# Fitting a minibinder to a Streptomyces STAS domain protein

The surface covered by this 75-residue minibinder is a mostly helical face of a STAS domain-containing protein from Streptomyces, where hydrophobic side chains lie among polar and charged ones. All structures and effects on binding here are computational judgments from a model, not measurements.

Target sequence: MPDDLSPARQHHGHHRLRGMGSRLLHPFRGRLFRVESTPDRVVVHLAGEMTTRNAVRTGKALEGLLRAGHVRLEIDLSEVTYLSSDGAAMFFMALRAAPRHGARVMATHAGPQARATLEVLGLLRVLEVYEGDGPSCSSCGNE

Starting binder: MSEEELTERELEIIRRAARVARKPGPGRDVLRSPLIAYFGVDEDNPEKARPKREDYRDGLVILDYAAEFYERLLA

The binder's third helix runs across target Val56, Ala89, Phe92, Met93 and Arg96, while its second helix and a nearby loop reach target Leu121. Each variant makes two substitutions in the reference, meaning the best binder so far.

## Helix 3 and its supporting contacts

By the model's reckoning, the Gly59Leu/Phe69Trp variant is a weaker binder than the starting reference. Binder Phe69 rests against target Phe92, Leu123 and Val126, whereas binder Gly59 has no regular partner. The variant cannot be placed reliably on the target. Tryptophan may be too bulky for this hydrophobic patch, though the new leucine could also be responsible.

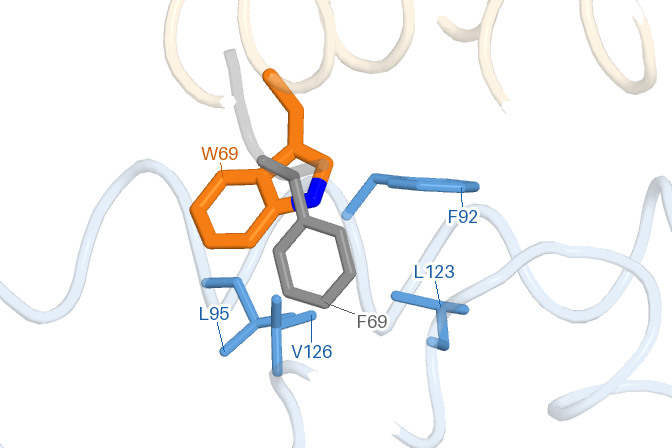
Phe69Trp beside target Phe92, Leu95, Leu123 and Val126, with the old side chain in gray, the new one in orange and target residues in blue. The close-ups each come from a single predicted structure, whose polar contacts are dashed; the text goes by what most predictions agree on, which may be fewer bonds.

Binding-wise, the Leu11Arg/Asp29Gly variant is predicted to be severely impaired. Binder Leu11, in helix 1, makes no lasting target contact, and Asp29, in helix 2, only grazes target Val120, so contacts do not explain why the pose becomes uncertain. Charging a hydrophobic position or putting flexible glycine in a helix might unsettle the binder's own fold.

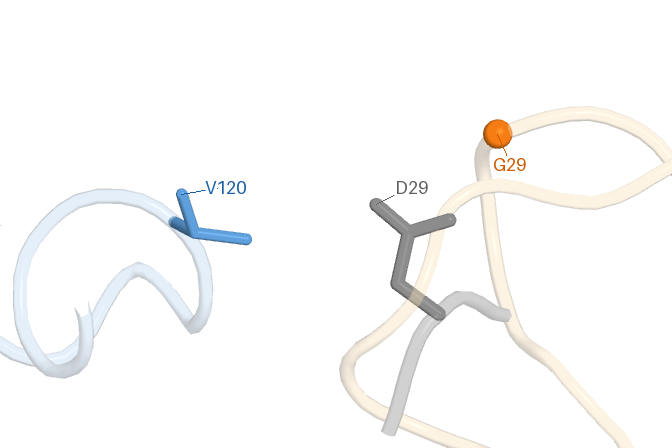
Asp29Gly near target Val120, with the variant overlaid on the reference pose.

The computed effect of Val61Leu with Tyr65Asp on target engagement is a large reduction. Binder Val61 lies against target Val56, while Tyr65 hydrogen-bonds to target Glu63 and covers Met93 and Arg96. No dependable pose remains. Aspartate plausibly hurts by bringing negative charge near target Glu63 and the nonpolar Met93, but its effect is not isolated.

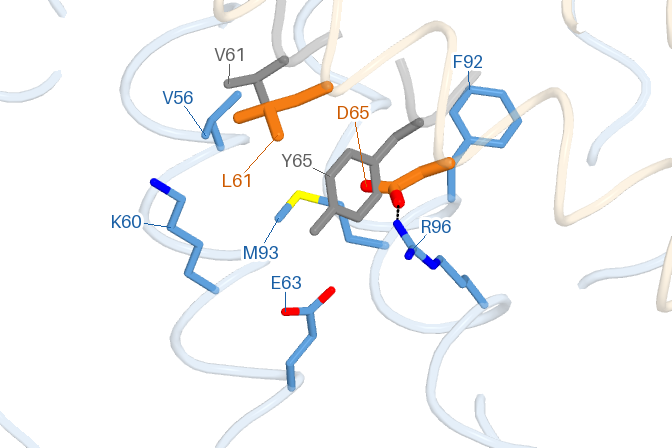
Tyr65Asp and Val61Leu with target Val56, Lys60, Glu63, Phe92, Met93 and Arg96.

When Asp58Asn and Glu68Arg are introduced into the reference, predicted binding declines steeply. Binder Asp58 only brushes target Thr52, Arg53 and Val56, but Glu68 forms a salt bridge with target Arg96. Both substitutions make the binder more positive near target arginines, and unfavorable electrostatics may be why the model settles on no clear arrangement.

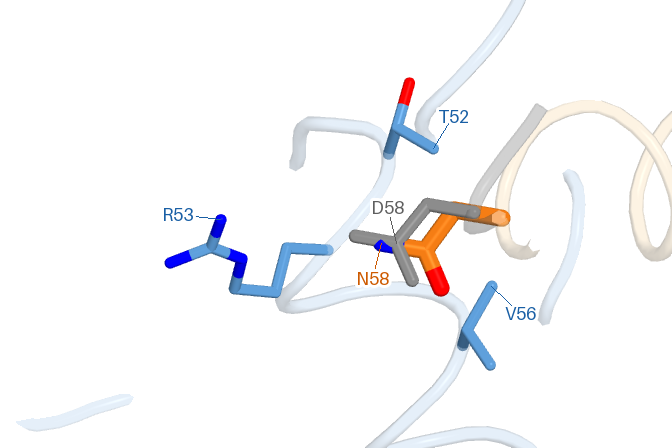
Asp58Asn next to target Thr52, Arg53 and Val56.

My expectation from the model is that Tyr38Ser with Tyr70Ile greatly weakens binding. Binder Tyr38 touches target Thr52, and Tyr70 leans on target Phe92 while hydrogen-bonding to the backbone of Leu121. The variant's placement is unresolved. Serine and isoleucine lack the reach of the rings they replace, and isoleucine has no hydroxyl for that bond, so either loss could matter.

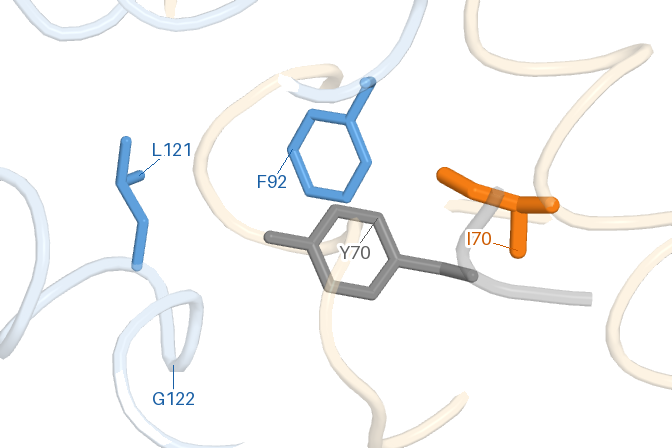
Tyr70Ile alongside target Phe92, Leu121 and Gly122.

I'd call Ala66Pro with Glu68Asp a heavy loser for predicted binding. Binder Ala66 sits against target Phe92, midway along helix 3. Proline cannot donate a backbone hydrogen bond and may kink the helix there, while the shorter aspartate may reach target Arg96 less easily. Without a trustworthy pose, both explanations remain inferences.

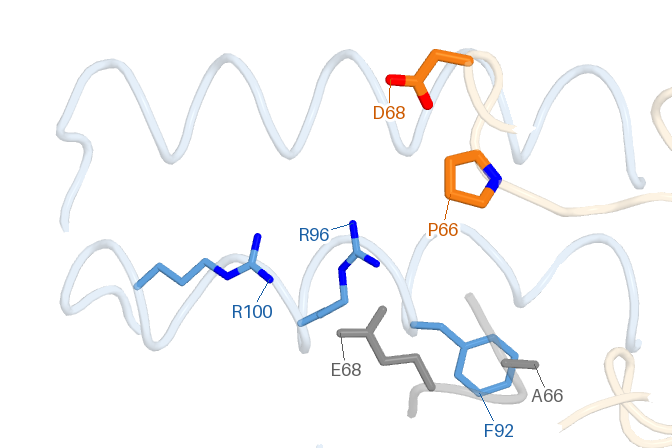
Glu68Asp and Ala66Pro superimposed on the reference pose, with target Phe92, Arg96 and Arg100.

## The binder loop and the exposed length of the interface

By the model's reckoning, the Pro26His/Val61Trp variant binds more weakly than the reference. Binder Pro26 sits in a loop against target Leu121 and Gly122, and Val61 meets target Val56. The new complex is poorly defined, perhaps because histidine loosens the loop or tryptophan crowds a space suited to valine.

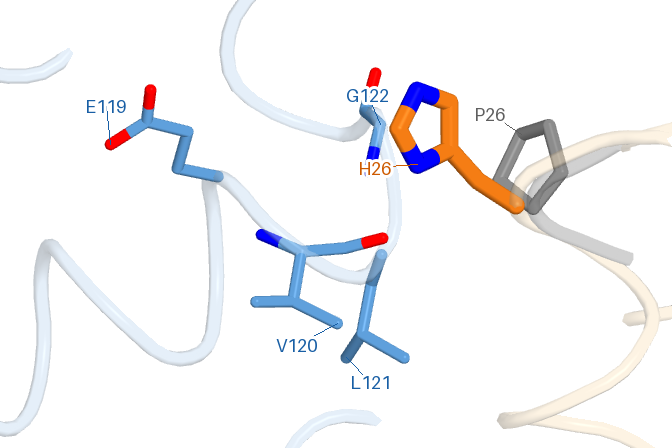
Pro26His near target Glu119, Val120, Leu121 and Gly122.

In predicted binding, the Tyr65Leu/Arg72Pro variant is essentially unchanged. Binder Leu65 gives up the hydrogen bond to target Glu63 but nestles against Phe92, Met93 and Arg96. Binder Glu68 also loses its salt bridge to target Arg96, suggesting that neither polar link is indispensable. Binder position 72 has no consistent target contact before or after, and proline may be tolerated because it falls near the helix's end. The starting design remains the reference.

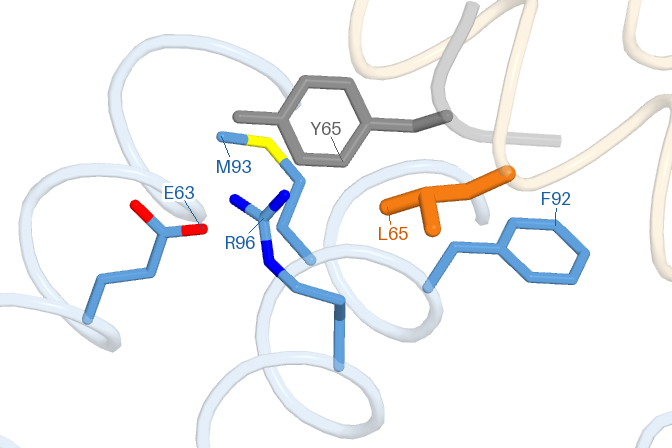
Tyr65Leu among target Glu63, Phe92, Met93 and Arg96.

With Pro26Leu and Val61Gly, modelled target engagement is sharply reduced. Glycine removes the side chain that met target Val56 and tends to destabilize helices, while leucine replaces the rigid ring beside target Leu121 and Gly122. Either could account for the lack of a convincing pose.

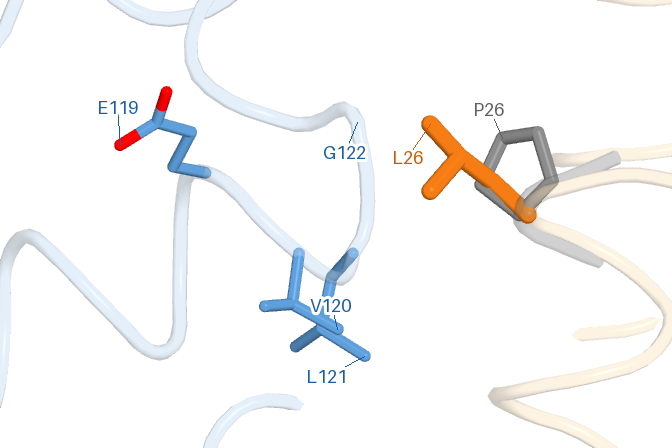
Pro26Leu laid over the reference pose, beside target Glu119, Val120, Leu121 and Gly122.

## Helices 2 and 3 around target Phe92

When Val30Phe and Asp58Glu enter the reference, predicted binding improves greatly. Binder Phe30 keeps valine's contacts with target Phe92 and Leu121 and extends to Ser85 and Asp86. Binder Glu58, one methylene longer than aspartate, now rests on target Val56. Both side chains seem to fill space their predecessors left open, although their shares cannot be separated. This variant becomes the reference.

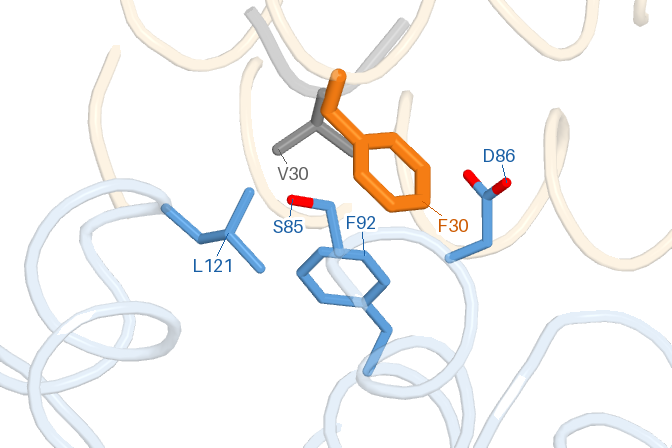
Val30Phe with target Ser85, Asp86, Phe92 and Leu121.

My reading of the prediction is that Tyr38Phe with Glu68Lys weakens binding. Binder Phe38 leaves target Thr52 and only skims Val56, and Lys68 has no stable contact in place of the salt bridge to target Arg96. Binder Asp64 loses its own bridge to that arginine, and Val61 comes away from target Val56 and Met93. New contacts from binder Phe30 to target Ala88 and Ala89, and from binder Ser33 to target Asp86, apparently do not compensate. Repulsion between lysine and arginine may be shifting helix 3.

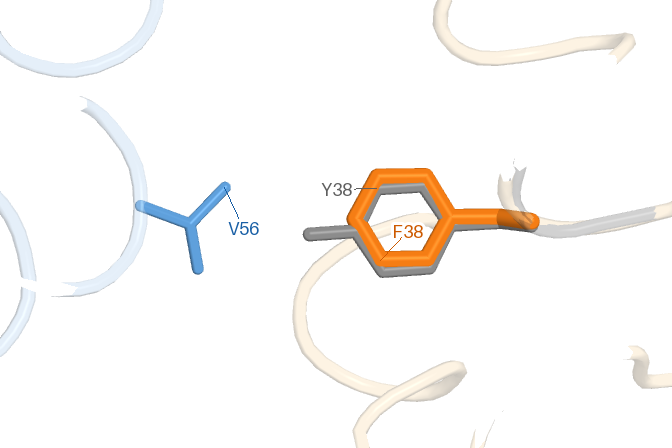
Tyr38Phe near target Val56, with the reference binder overlaid on the variant's pose.

I'd call Tyr65Gln with Phe69Asp a loser by a wide margin in computed binding. Together, the original rings cover target Phe92, Met93, Leu123 and Val126, and the variant finds no reliable seat. Burying aspartate against hydrophobic residues is costly, making it a likely cause, though glutamine may contribute.

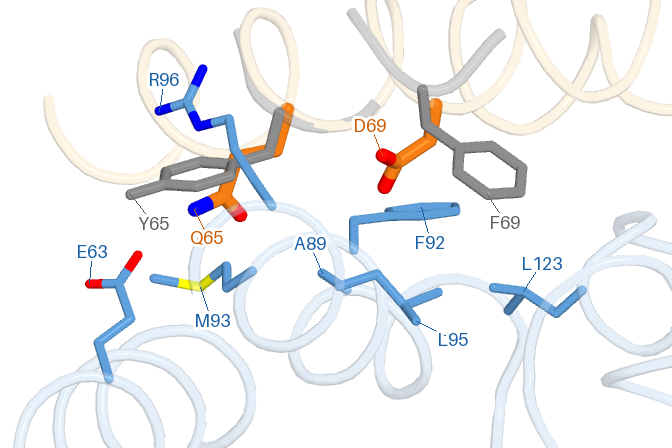
Phe69Asp and Tyr65Gln overlaid on the reference pose, with target residues including Glu63, Phe92, Met93, Arg96 and Leu123.

By the model's reckoning, the Phe30Ile/Glu58Tyr variant is a far weaker binder than the reference. Binder Ile30 retains target Ser85, Phe92 and Leu121 but no longer reaches Asp86. Binder Tyr58 spreads over target Thr52, Arg53 and Val56, and binder Ile62 trades target Val56 for Asp86. These contacts alone hardly explain so large a drop. Branched isoleucine may fit less closely than a flat ring, or tyrosine may nudge helix 3 out of position.

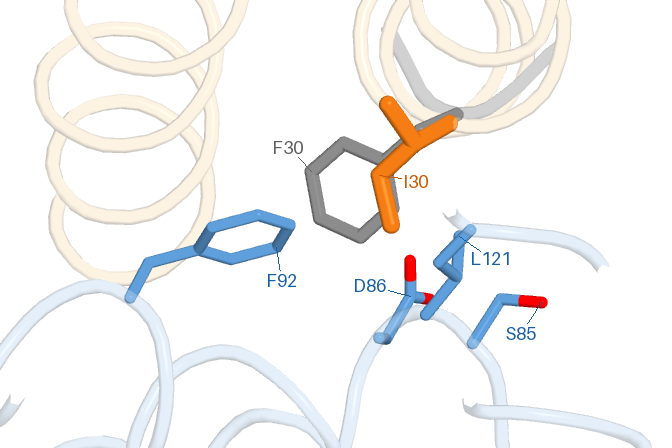
Phe30Ile beside target Ser85, Asp86, Phe92 and Leu121.

## From the binder's C-terminus to the middle of helix 3

Binding-wise, the Leu73Tyr/Leu74Tyr variant is predicted to be improved. Binder Tyr73 keeps leucine's contact with target Val126 and adds a backbone hydrogen bond to Arg125. Where binder Leu74 scarcely met target Arg125, Tyr74 lies against both that residue and target Gly122, hydrogen-bonding to the glycine's backbone. A ring tipped with a hydroxyl probably suits this partly polar edge. Both tyrosines are carried forward.

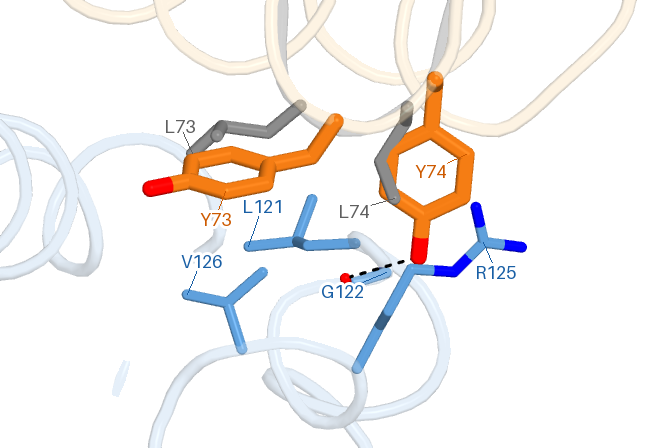
Leu73Tyr and Leu74Tyr with target Leu121, Gly122, Arg125 and Val126.

The predicted effect of Tyr65Met with Ala66Ile is much poorer engagement than the reference achieves. Methionine cannot reproduce tyrosine's hydrogen bonds to target Glu63 and Arg96, but leucine's earlier tolerance at that position points suspicion toward binder Ile66. It may collide with target Phe92 where alanine fits, although the pose is too uncertain to show this.

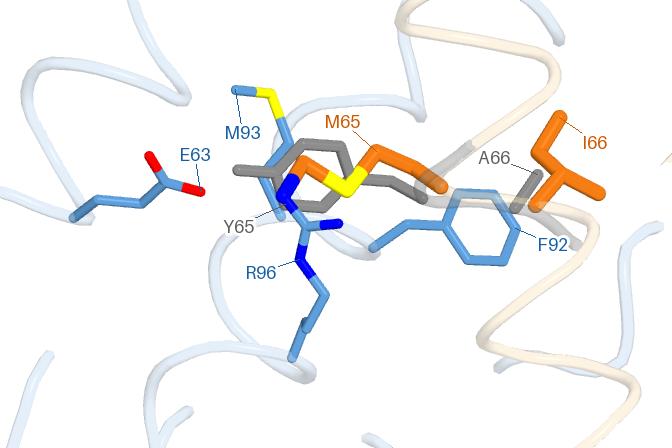
Tyr65Met and Ala66Ile facing target Glu63, Phe92, Met93 and Arg96.

## The polar borders of the site

When Pro34Val and Tyr38Phe are introduced, modelled binding improves. Binder Val34, like proline, only brushes target Asp86, while Phe38 settles onto target Thr52, which tyrosine merely grazes in the current reference. Binder Ile62 moves from target Val56 to Asp86, and binder Pro26 loses target Leu121. Removing proline may regularize helix 2. Tyr38Phe also appears in the unfavorable pairing with Glu68Lys, so the accompanying changes evidently matter. This variant becomes the reference.

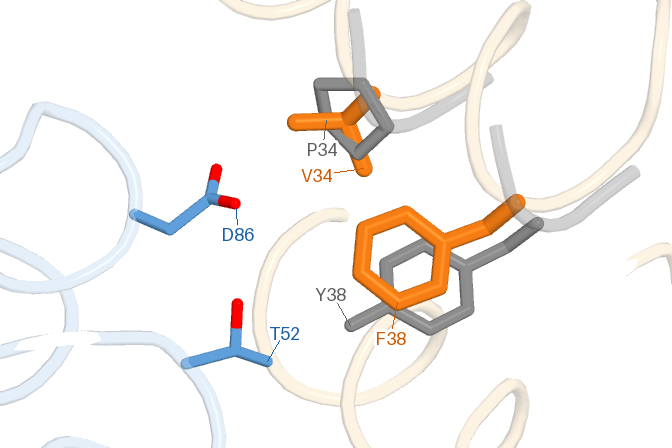
Tyr38Phe and Pro34Val near target Thr52 and Asp86.

My expectation from the model is that Tyr65Ala with Tyr74Trp leaves binding about the same. Binder Ala65 still touches target Phe92 and Met93 but forfeits the hydrogen bonds to Glu63 and Arg96. Binder Trp74 preserves tyrosine's interactions with target Gly122 and Arg125, including the hydrogen bond. Binder Glu68 loses its salt bridge, and Tyr70 its packing against target Leu121. The ring at binder position 65 thus looks dispensable, unless tryptophan offsets its loss. Neither substitution is kept.

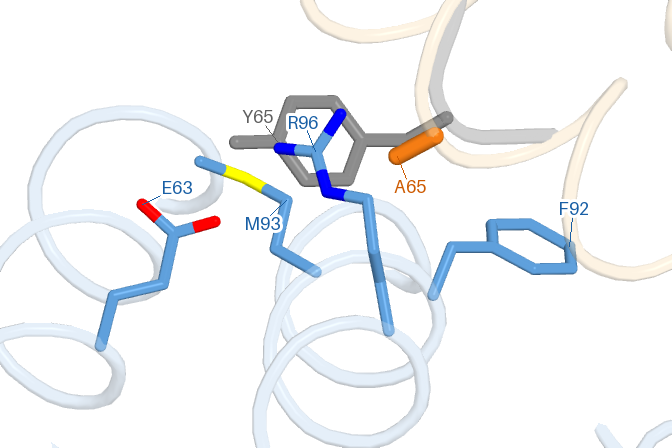
Tyr65Ala opposite target Glu63, Phe92, Met93 and Arg96.

I'd call Glu58His with Ile62Arg a major loss for predicted binding. Binder His58 lets go of target Val56, and Arg62 exchanges isoleucine's packing against target Asp86 and Ala89 for a salt bridge to Asp86. Binder Phe38, Val61 and Tyr70 also lose their packing against target Thr52, Met93 and Leu121, respectively. The new charge pair seems to be poor payment for a looser fit across the interface.

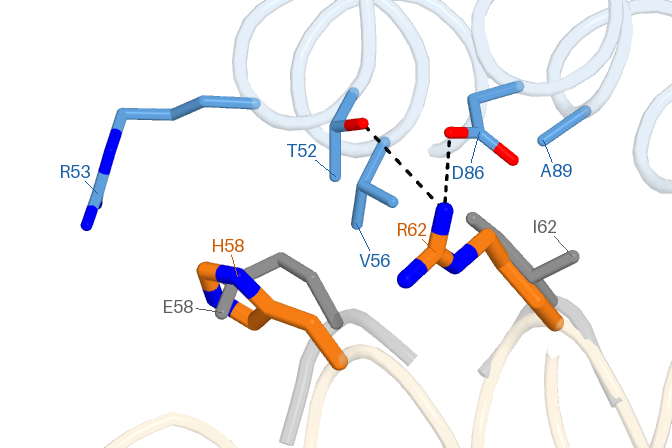
Ile62Arg and Glu58His with target Thr52, Arg53, Val56, Asp86 and Ala89.

## The whole interface

The best design of the series carries Val30Phe, Pro34Val, Tyr38Phe, Asp58Glu, Leu73Tyr and Leu74Tyr. It is predicted to bind far better than the start, with a confidently modelled interface.

Final binder: MSEEELTERELEIIRRAARVARKPGPGRDFLRSVLIAFFGVDEDNPEKARPKREDYREGLVILDYAAEFYERYYA

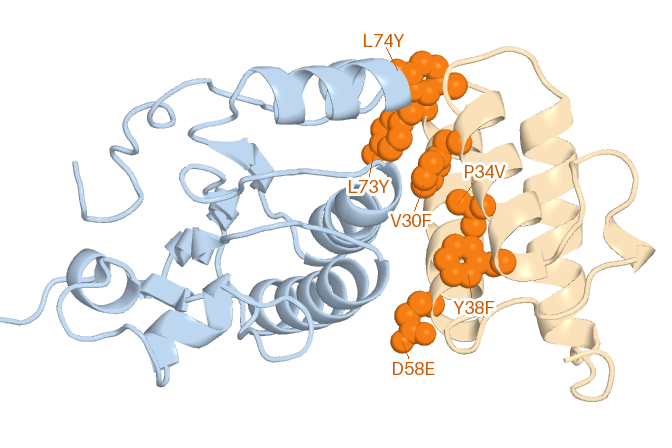
The final complex, with the target in pale blue, the binder in pale orange and side chains that differ from the start as orange spheres.

The predictions favor a hydrophobic center around target Phe92 and Leu121, built from binder Phe30, Phe69 and Tyr70 with a small Ala66 among them. Beside it they favor moderate aliphatic side chains at binder positions 61 and 62, Glu58 against target Val56, and binder Val34 together with Phe38. Near target Gly122, Arg125 and Val126, they prefer aromatic residues at binder positions 73 and 74, the latter able to donate a hydrogen bond. Binder position 65 accepts tyrosine, leucine or alanine, and acidic residues at 64 and 68 complement target Arg96, although the bridge from 68 can be lost without evident cost.

Because substitutions come in pairs, the warnings are inferences. The predictions argue against positive charge at binder positions 62 and 68, aspartate at 65 or 69, extra bulk or proline at 66, and replacing the rings at 30 and 70 with isoleucine. Overall, they favor close packing across the target's hydrophobic face over any single salt bridge.